The target is a bacterial zinc finger DksA/TraR C4-type domain-containing protein.

Target sequence: MHSRYSQAFLDEQQKILLQQKASLEEQLGQISRYDEASGTYIALQPDYDSGTVEDSADNSGESEVFQEREAQVSDLEKSLAEVTVALEKIDEGAYGRCETTGDWINEERLKVYPAARTCTEDHT

Starting minibinder sequence: NEEAELAGLSPAERKRRYREERRRLAARFAEIDERLDEDPSPAVYAEVRAVIRRYAELFRRLDQ

Modelled complex:
Amino acid sequence: MHSRYSQAFLDEQQKILLQQKASLEEQLGQISRYDEASGTYIALQPDYDSGTVEDSADNSGESEVFQEREAQVSDLEKSLAEVTVALEKIDEGAYGRCETTGDWINEERLKVYPAARTCTEDHT
Amino acid sequence: NEEAELAGLSPAERKRRYREERRRLAARFAEIDERLDEDPSPAVYAEVRAVIRRYAELFRRLDQ
């Protein structure tokens, strides 16, 4: 009684994860740039209009937008890392193993959370 | 020992060593699955958990 997934399931999960990766990379590209030297994404300053210089009184909204952008970049990077690890696990034959128990994660959980690393009930 | 060797390596060399270990652990998954299918005992489950924990740790070291 094993619990290995079919190749069809793995192919479908890989397709979903690749789509998620592309979406995350696109969202990151809109608000950040990838810095190859550091290997991280760096949030971009809000673009206030190429060709217009606003005085400092207008900058309070810009600071709030930039702080929100930095938080978004951090969240997107974390999600991208999780998706990337899941894709690498599929390539290496390790996808779907619960890191806490060693059992296979339920397929229904993986359908909802393709990058899941643990079985929720066994998280201790 | 491995810790002393790692201390003398560049970051890129450390990452290469971690990738090699990760691939070696991944190659063991078919063997581990066969052992668990043949003997689903607490001892075999403990071995499975240990391999999986180390494999996951290597991703953390490579990602940072």
């Amino acid at each position: 009684m094993h619990s290995r997934y079919s190749q069809a399931f793995l192919d479908e999960q890989q397709k979903i994860l690749l789509q998620q990766k592309a979406s995350l990379e696109e969202q990151l590209g809109q608000i950040s740039r990838y810095d190859e030297a550091s290997g991280t994404y760096i949030a971009l300053q809000p673009d206030y209009d190429s060709g217009t210089v606003e005085d400092s009184a207008d900058n309070s909204g810009e600071s709030e937008v930039f702080q929100e952008r930095e938080a978004q970049v951090s969240d997107l990077e974390k999600s991208l890392a999780e998706v990337t690890v899941a894709l690498e696990k599929i390539d290496e034959g390790a996808y779907g193993r619960c890191e806490t128990t060693g059992d296979w994660i339920n397929e229904e959980r993986l359908k909802v959370y393709p990058a899941a690393r643990t079985c929720t009930e066994d998280h201790t | 020992n491995e810790e002393a060797e790692l201390a003398g390596l560049s970051p890129a060399e450390r990452k290469r060593r971690y990738r090699e270990e990760r691939r070696r652990l991944a190659a063991r998954f078919a063997e581990i699955d066969e052992r668990l299918d043949e003997d689903p005992s607490p001892a075999v489950y403990a071995e499975v958990r240990a391999v999986i924990r180390r494999y996951a740790e290597l991703f953390r070291r490579l990602d940072q």

Every verdict on binding comes from assessing a modelled interface, so structures and outcomes alike are computed, not measured.

What happens when the first step changes A to L at position 56? In the binder's third helix, A56 rests against the target's E99. The change is predicted to be tolerated, with no real gain, and the starting design remains the baseline. L56 reaches the target's R97 as well as E99, but the binder's Y45 loses its hydrogen bond to target D103, and its R49 loses contact with target T101. These shifts may cancel out.

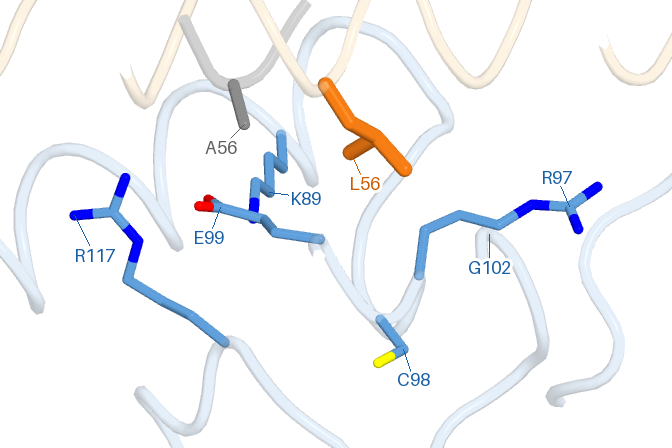
A to L at position 56, with the old side chain gray, the new one orange, and target residues including R97 and E99 blue. These views use one predicted model apiece and draw its polar contacts as dashes; the text follows the consensus of the predictions, so the two can differ.

What does Y to W at position 45 do? Y45, early in the third helix, hydrogen-bonds to D103 in a target loop. The variant is expected to be a much stronger binder and becomes the baseline. W45 lies against the target's G102 and D103, suggesting that a broad ring covering this loop is worth more than the hydrogen bond.

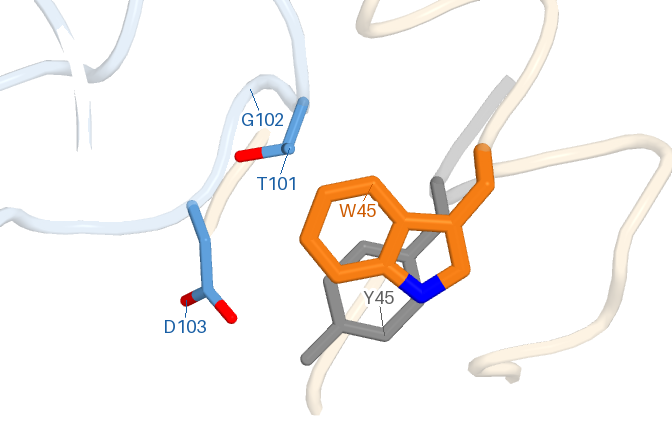
Y to W at position 45, beside target T101, G102 and D103.

How does R to K at position 49 fare? One turn along the helix, R49 touches the target's T101 and hydrogen-bonds to its backbone. This step is predicted to be damaging, so R49 stays. K49 keeps the charge and the contact with T101 but loses the bond, which probably depends on arginine's longer reach and branched tip.

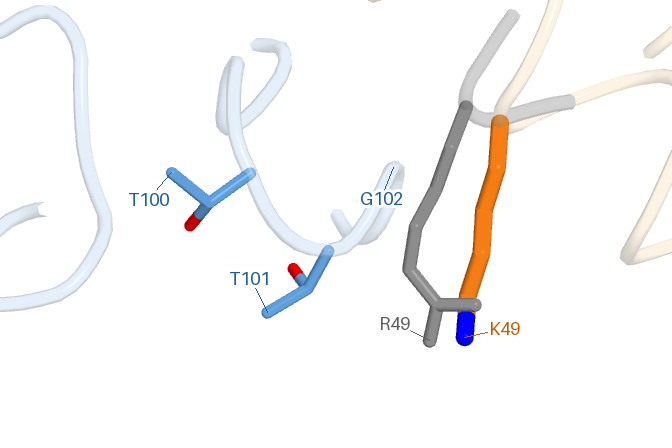
R to K at position 49, with target T100, T101 and G102.

What follows from Y to N at position 55? Midway along the third helix, Y55 leans on the target's K89 and A94 and hydrogen-bonds to its E92. A far weaker binder is expected, and the change is dropped. The variant cannot be placed reliably on the target. Asparagine can form hydrogen bonds, but is likely too short to replace either the ring's surface or the hydroxyl's reach.

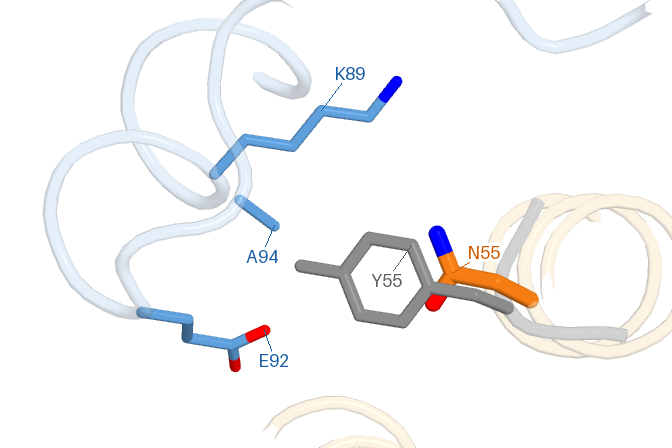
Y to N at position 55, overlaid on the baseline's pose, with target K89, E92 and A94.

What about I to Y at position 52? Also in the third helix, I52 nestles against the target's loop residues R97, E99 and G102. The change is predicted to be severely damaging, and the baseline stands. No trustworthy arrangement of the complex emerges. One plausible reading is that a compact, branched side chain fits this spot and a long, rigid ring does not.

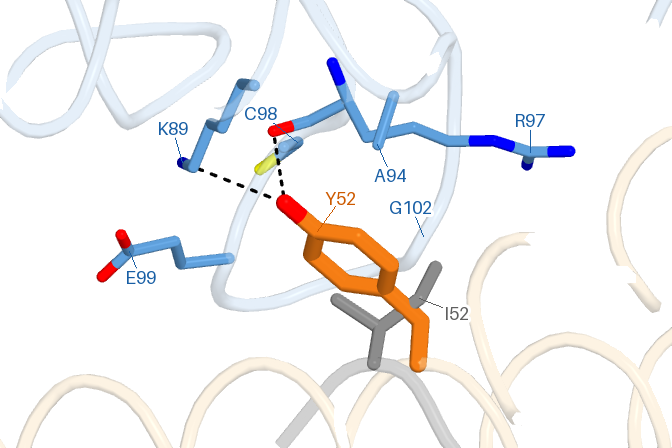
I to Y at position 52, among target residues including R97, E99 and G102.

How does the design respond to F to Y at position 59? F59, late in the third helix, sits against V85, E88 and K89 on a target helix. The variant is expected to be a much weaker binder and is set aside. Its position on the target is uncertain, so contacts cannot explain the result. The only addition is a hydroxyl, which may be costly to bury here.

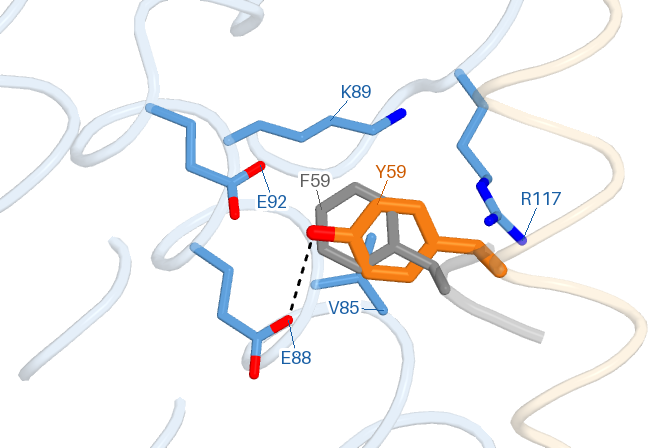
F to Y at position 59, near target residues including V85, E88 and K89.

What comes of D to Y at position 63? At the end of the third helix, D63 has no consistent contact with the target. This change is predicted to be advantageous and joins the baseline. Y63 spreads across the target's A81, T84, V85 and E88 and hydrogen-bonds to E88. The gain likely comes from extending the interface along the target helix, perhaps helped by removing a negative charge near E88.

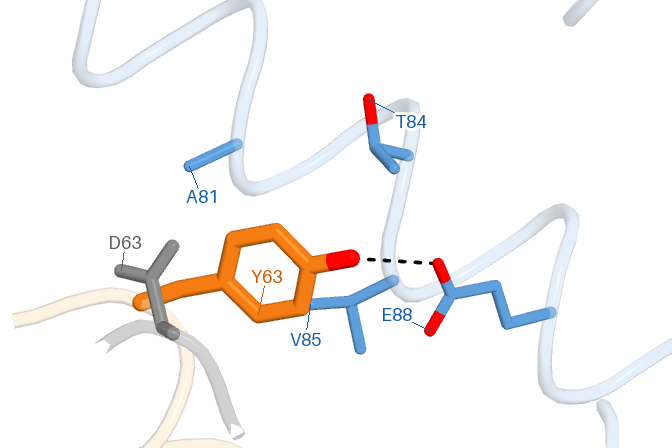
D to Y at position 63, with target A81, T84, V85 and E88.

Where does F to L at position 29 lead? F29 belongs to the binder's second helix and touches the target's A94. A stronger binder is expected, and the change is carried forward. L29 meets the target's R97 instead, while the binder's V48 takes over from W45 in touching target G102. The smaller side chain may let the binder settle differently against the loop.

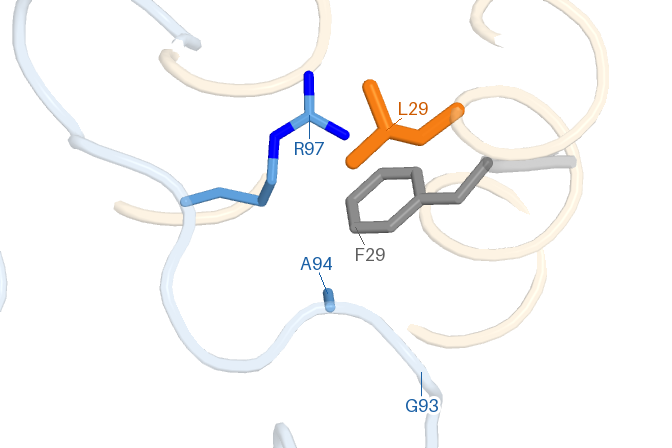
F to L at position 29, beside target G93, A94 and R97.

What does F to Y at position 59 do on this baseline? F59 still contacts the target's V85, E88 and K89. The step is predicted to be damaging, though less sharply than before, and F59 is retained. Y59 holds the same contacts and adds a hydrogen bond to the target's E92. That bond may not repay the cost of taking the hydroxyl out of water, so an extra contact need not mean a better design.

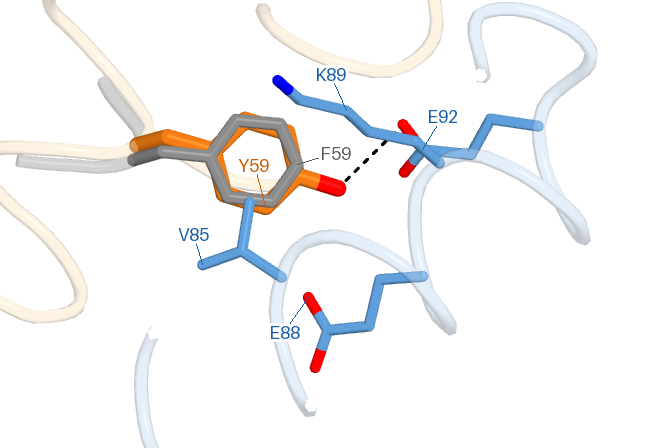
F to Y at position 59, with target V85, E88, K89 and E92.

What is the effect of A to K at position 56? The small A56 still sits against the target's E99. The variant is expected to be a far weaker binder and is not kept. No dependable bound structure is found. Although lysine could in principle pair with E99, there may be too little room for so long a side chain.

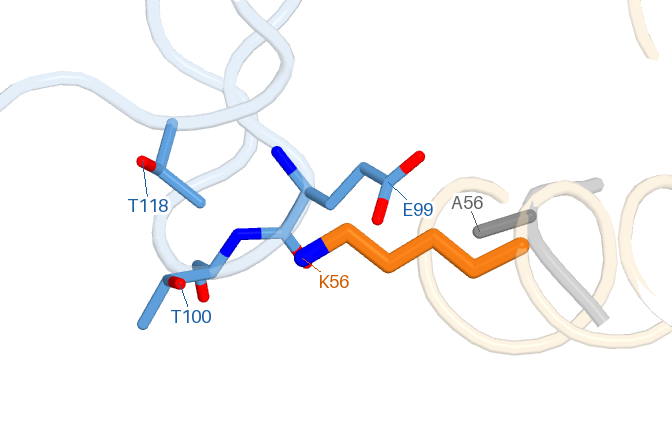
A to K at position 56, overlaid on the baseline's pose, with target E99, T100 and T118.

How does E to R at position 34 turn out? In the second helix, E34 only grazes the target's H2. Reversing the charge is predicted to be tolerated but brings no clear benefit, leaving the baseline as it is. R34 makes no lasting contact with the target, which suggests that this position lies outside the working interface.

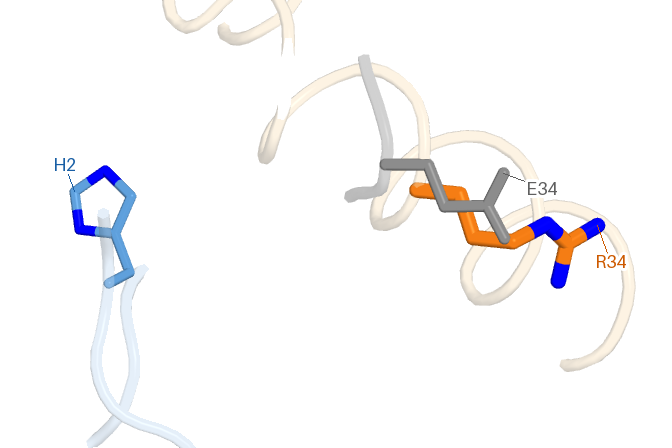
E to R at position 34, with target H2.

What happens with A to L at position 56 now that the binder carries L29, W45 and Y63? The partner of A56 remains the target's E99. This time the change is predicted to be highly damaging, and A56 stays. L56 still touches E99, but the binder's L29 loses target R97 and its Y63 loses target T84. The extra bulk seems to disturb contacts elsewhere, as in the first step, now with no new contact to compensate. Tolerance on one baseline does not guarantee it on another.

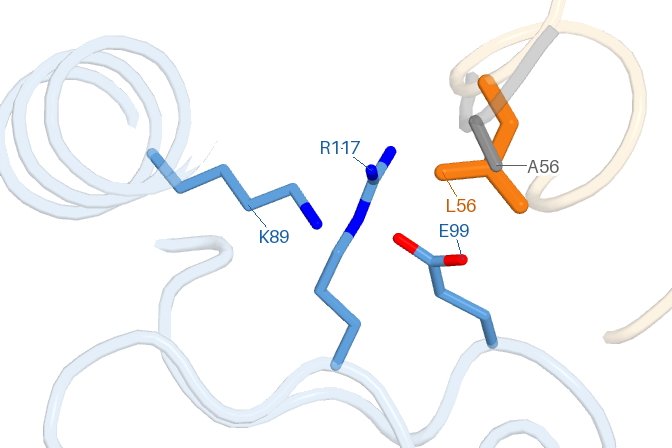
A to L at position 56, near target K89, E99 and R117.

What does R to M at position 22 bring? From the second helix, R22 forms salt bridges with the target's E88 and E92 and also presses against E92. A much weaker binder is expected, so the baseline holds. The variant has no convincing placement on the target. Methionine is long but uncharged, making the loss of the salt bridges the likely cause.

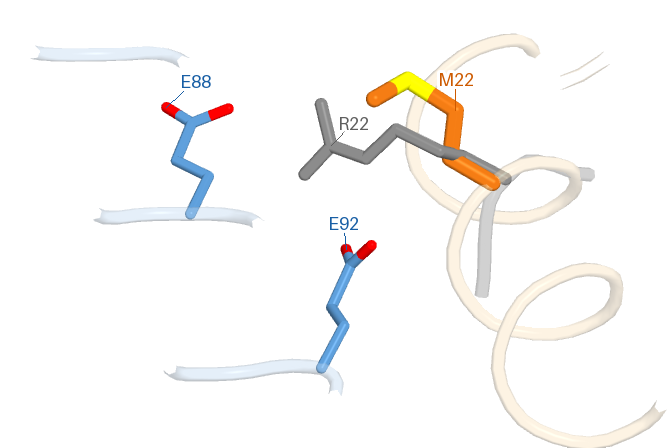
R to M at position 22, overlaid on the baseline's pose, with target E88 and E92.

And what of R to H at position 22? This step replaces the same arginine that bridges the target's E88 and E92. It too is predicted to be severely damaging and is discarded. The bound arrangement is again unresolved. Histidine is shorter and mostly neutral, so both changes point to a need for a positive charge with enough reach for the two glutamates.

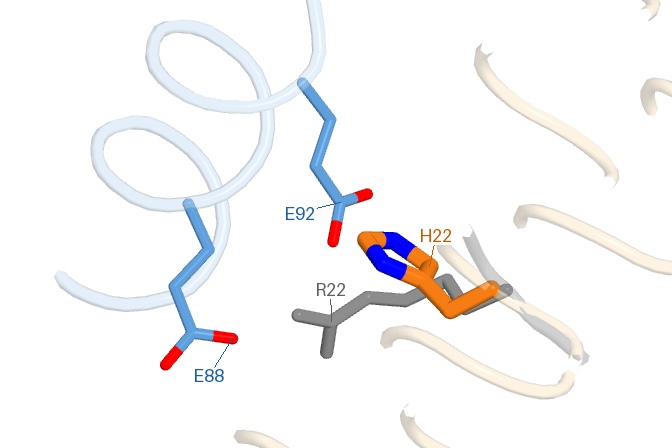
R to H at position 22, overlaid on the baseline's pose, beside target E88 and E92.

How does A to T at position 30 play out? A30, in the second helix, brushes the target's H2. The variant is expected to be neither a stronger nor a weaker binder to any real degree, and the baseline is unchanged. T30 touches H2 just as lightly, and the binder's L29 loses contact with target R97. That contact therefore seems dispensable, and is unlikely to explain the effect of L56 alone.

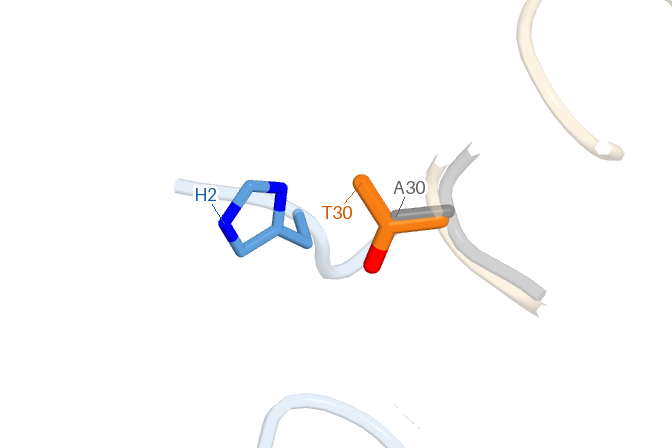
A to T at position 30, with target H2.

What results from D to G at position 33? Also in the second helix, D33 forms a salt bridge with the target's R97 and touches its H2. The change is predicted to be very damaging, and D33 is kept. The complex cannot be modelled with confidence. Glycine removes the charged side chain and tends to loosen helices, and either effect could be responsible.

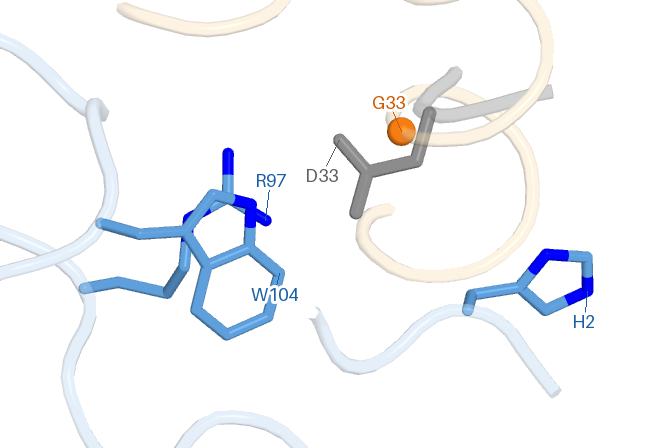
D to G at position 33, overlaid on the baseline's pose, with target H2, R97 and W104.

The best design overall combines Y to W at position 45, D to Y at position 63 and F to L at position 29. Its interface is modelled with confidence, and it is expected to be a far stronger binder than the start.

Final sequence: NEEAELAGLSPAERKRRYREERRRLAARLAEIDERLDEDPSPAVWAEVRAVIRRYAELFRRLYQ

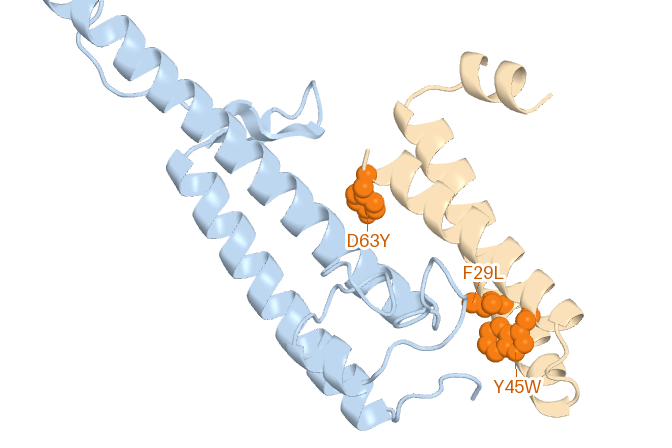
The whole final complex, with the target pale blue, the binder pale orange, and side chains that differ from the start as orange spheres.

Against this target, the predictions favor a binder that covers both the helix from A81 to E92 and the loop that follows. Facing the target helix, they favor a long, positive R22 for E88 and E92, together with a row of aromatic binder residues: Y55 bonding to target E92, F59 without a hydroxyl, and Y63 reaching toward target A81. Facing the loop, they favor a negative D33 opposite target R97, the compact hydrophobic side chains of L29 and I52, R49 at target T101, and a broad W45 over target D103. Binder position 56 is best kept small.

The predictions argue against removing the charges at binder positions 22 and 33, adding bulk at 52 or 56, trading the ring at 55 for a short polar group, and even the modest changes to lysine at 49 or tyrosine at 59. Positions 30 and 34 sit at the edge of the interface, where the changes tried make little predicted difference.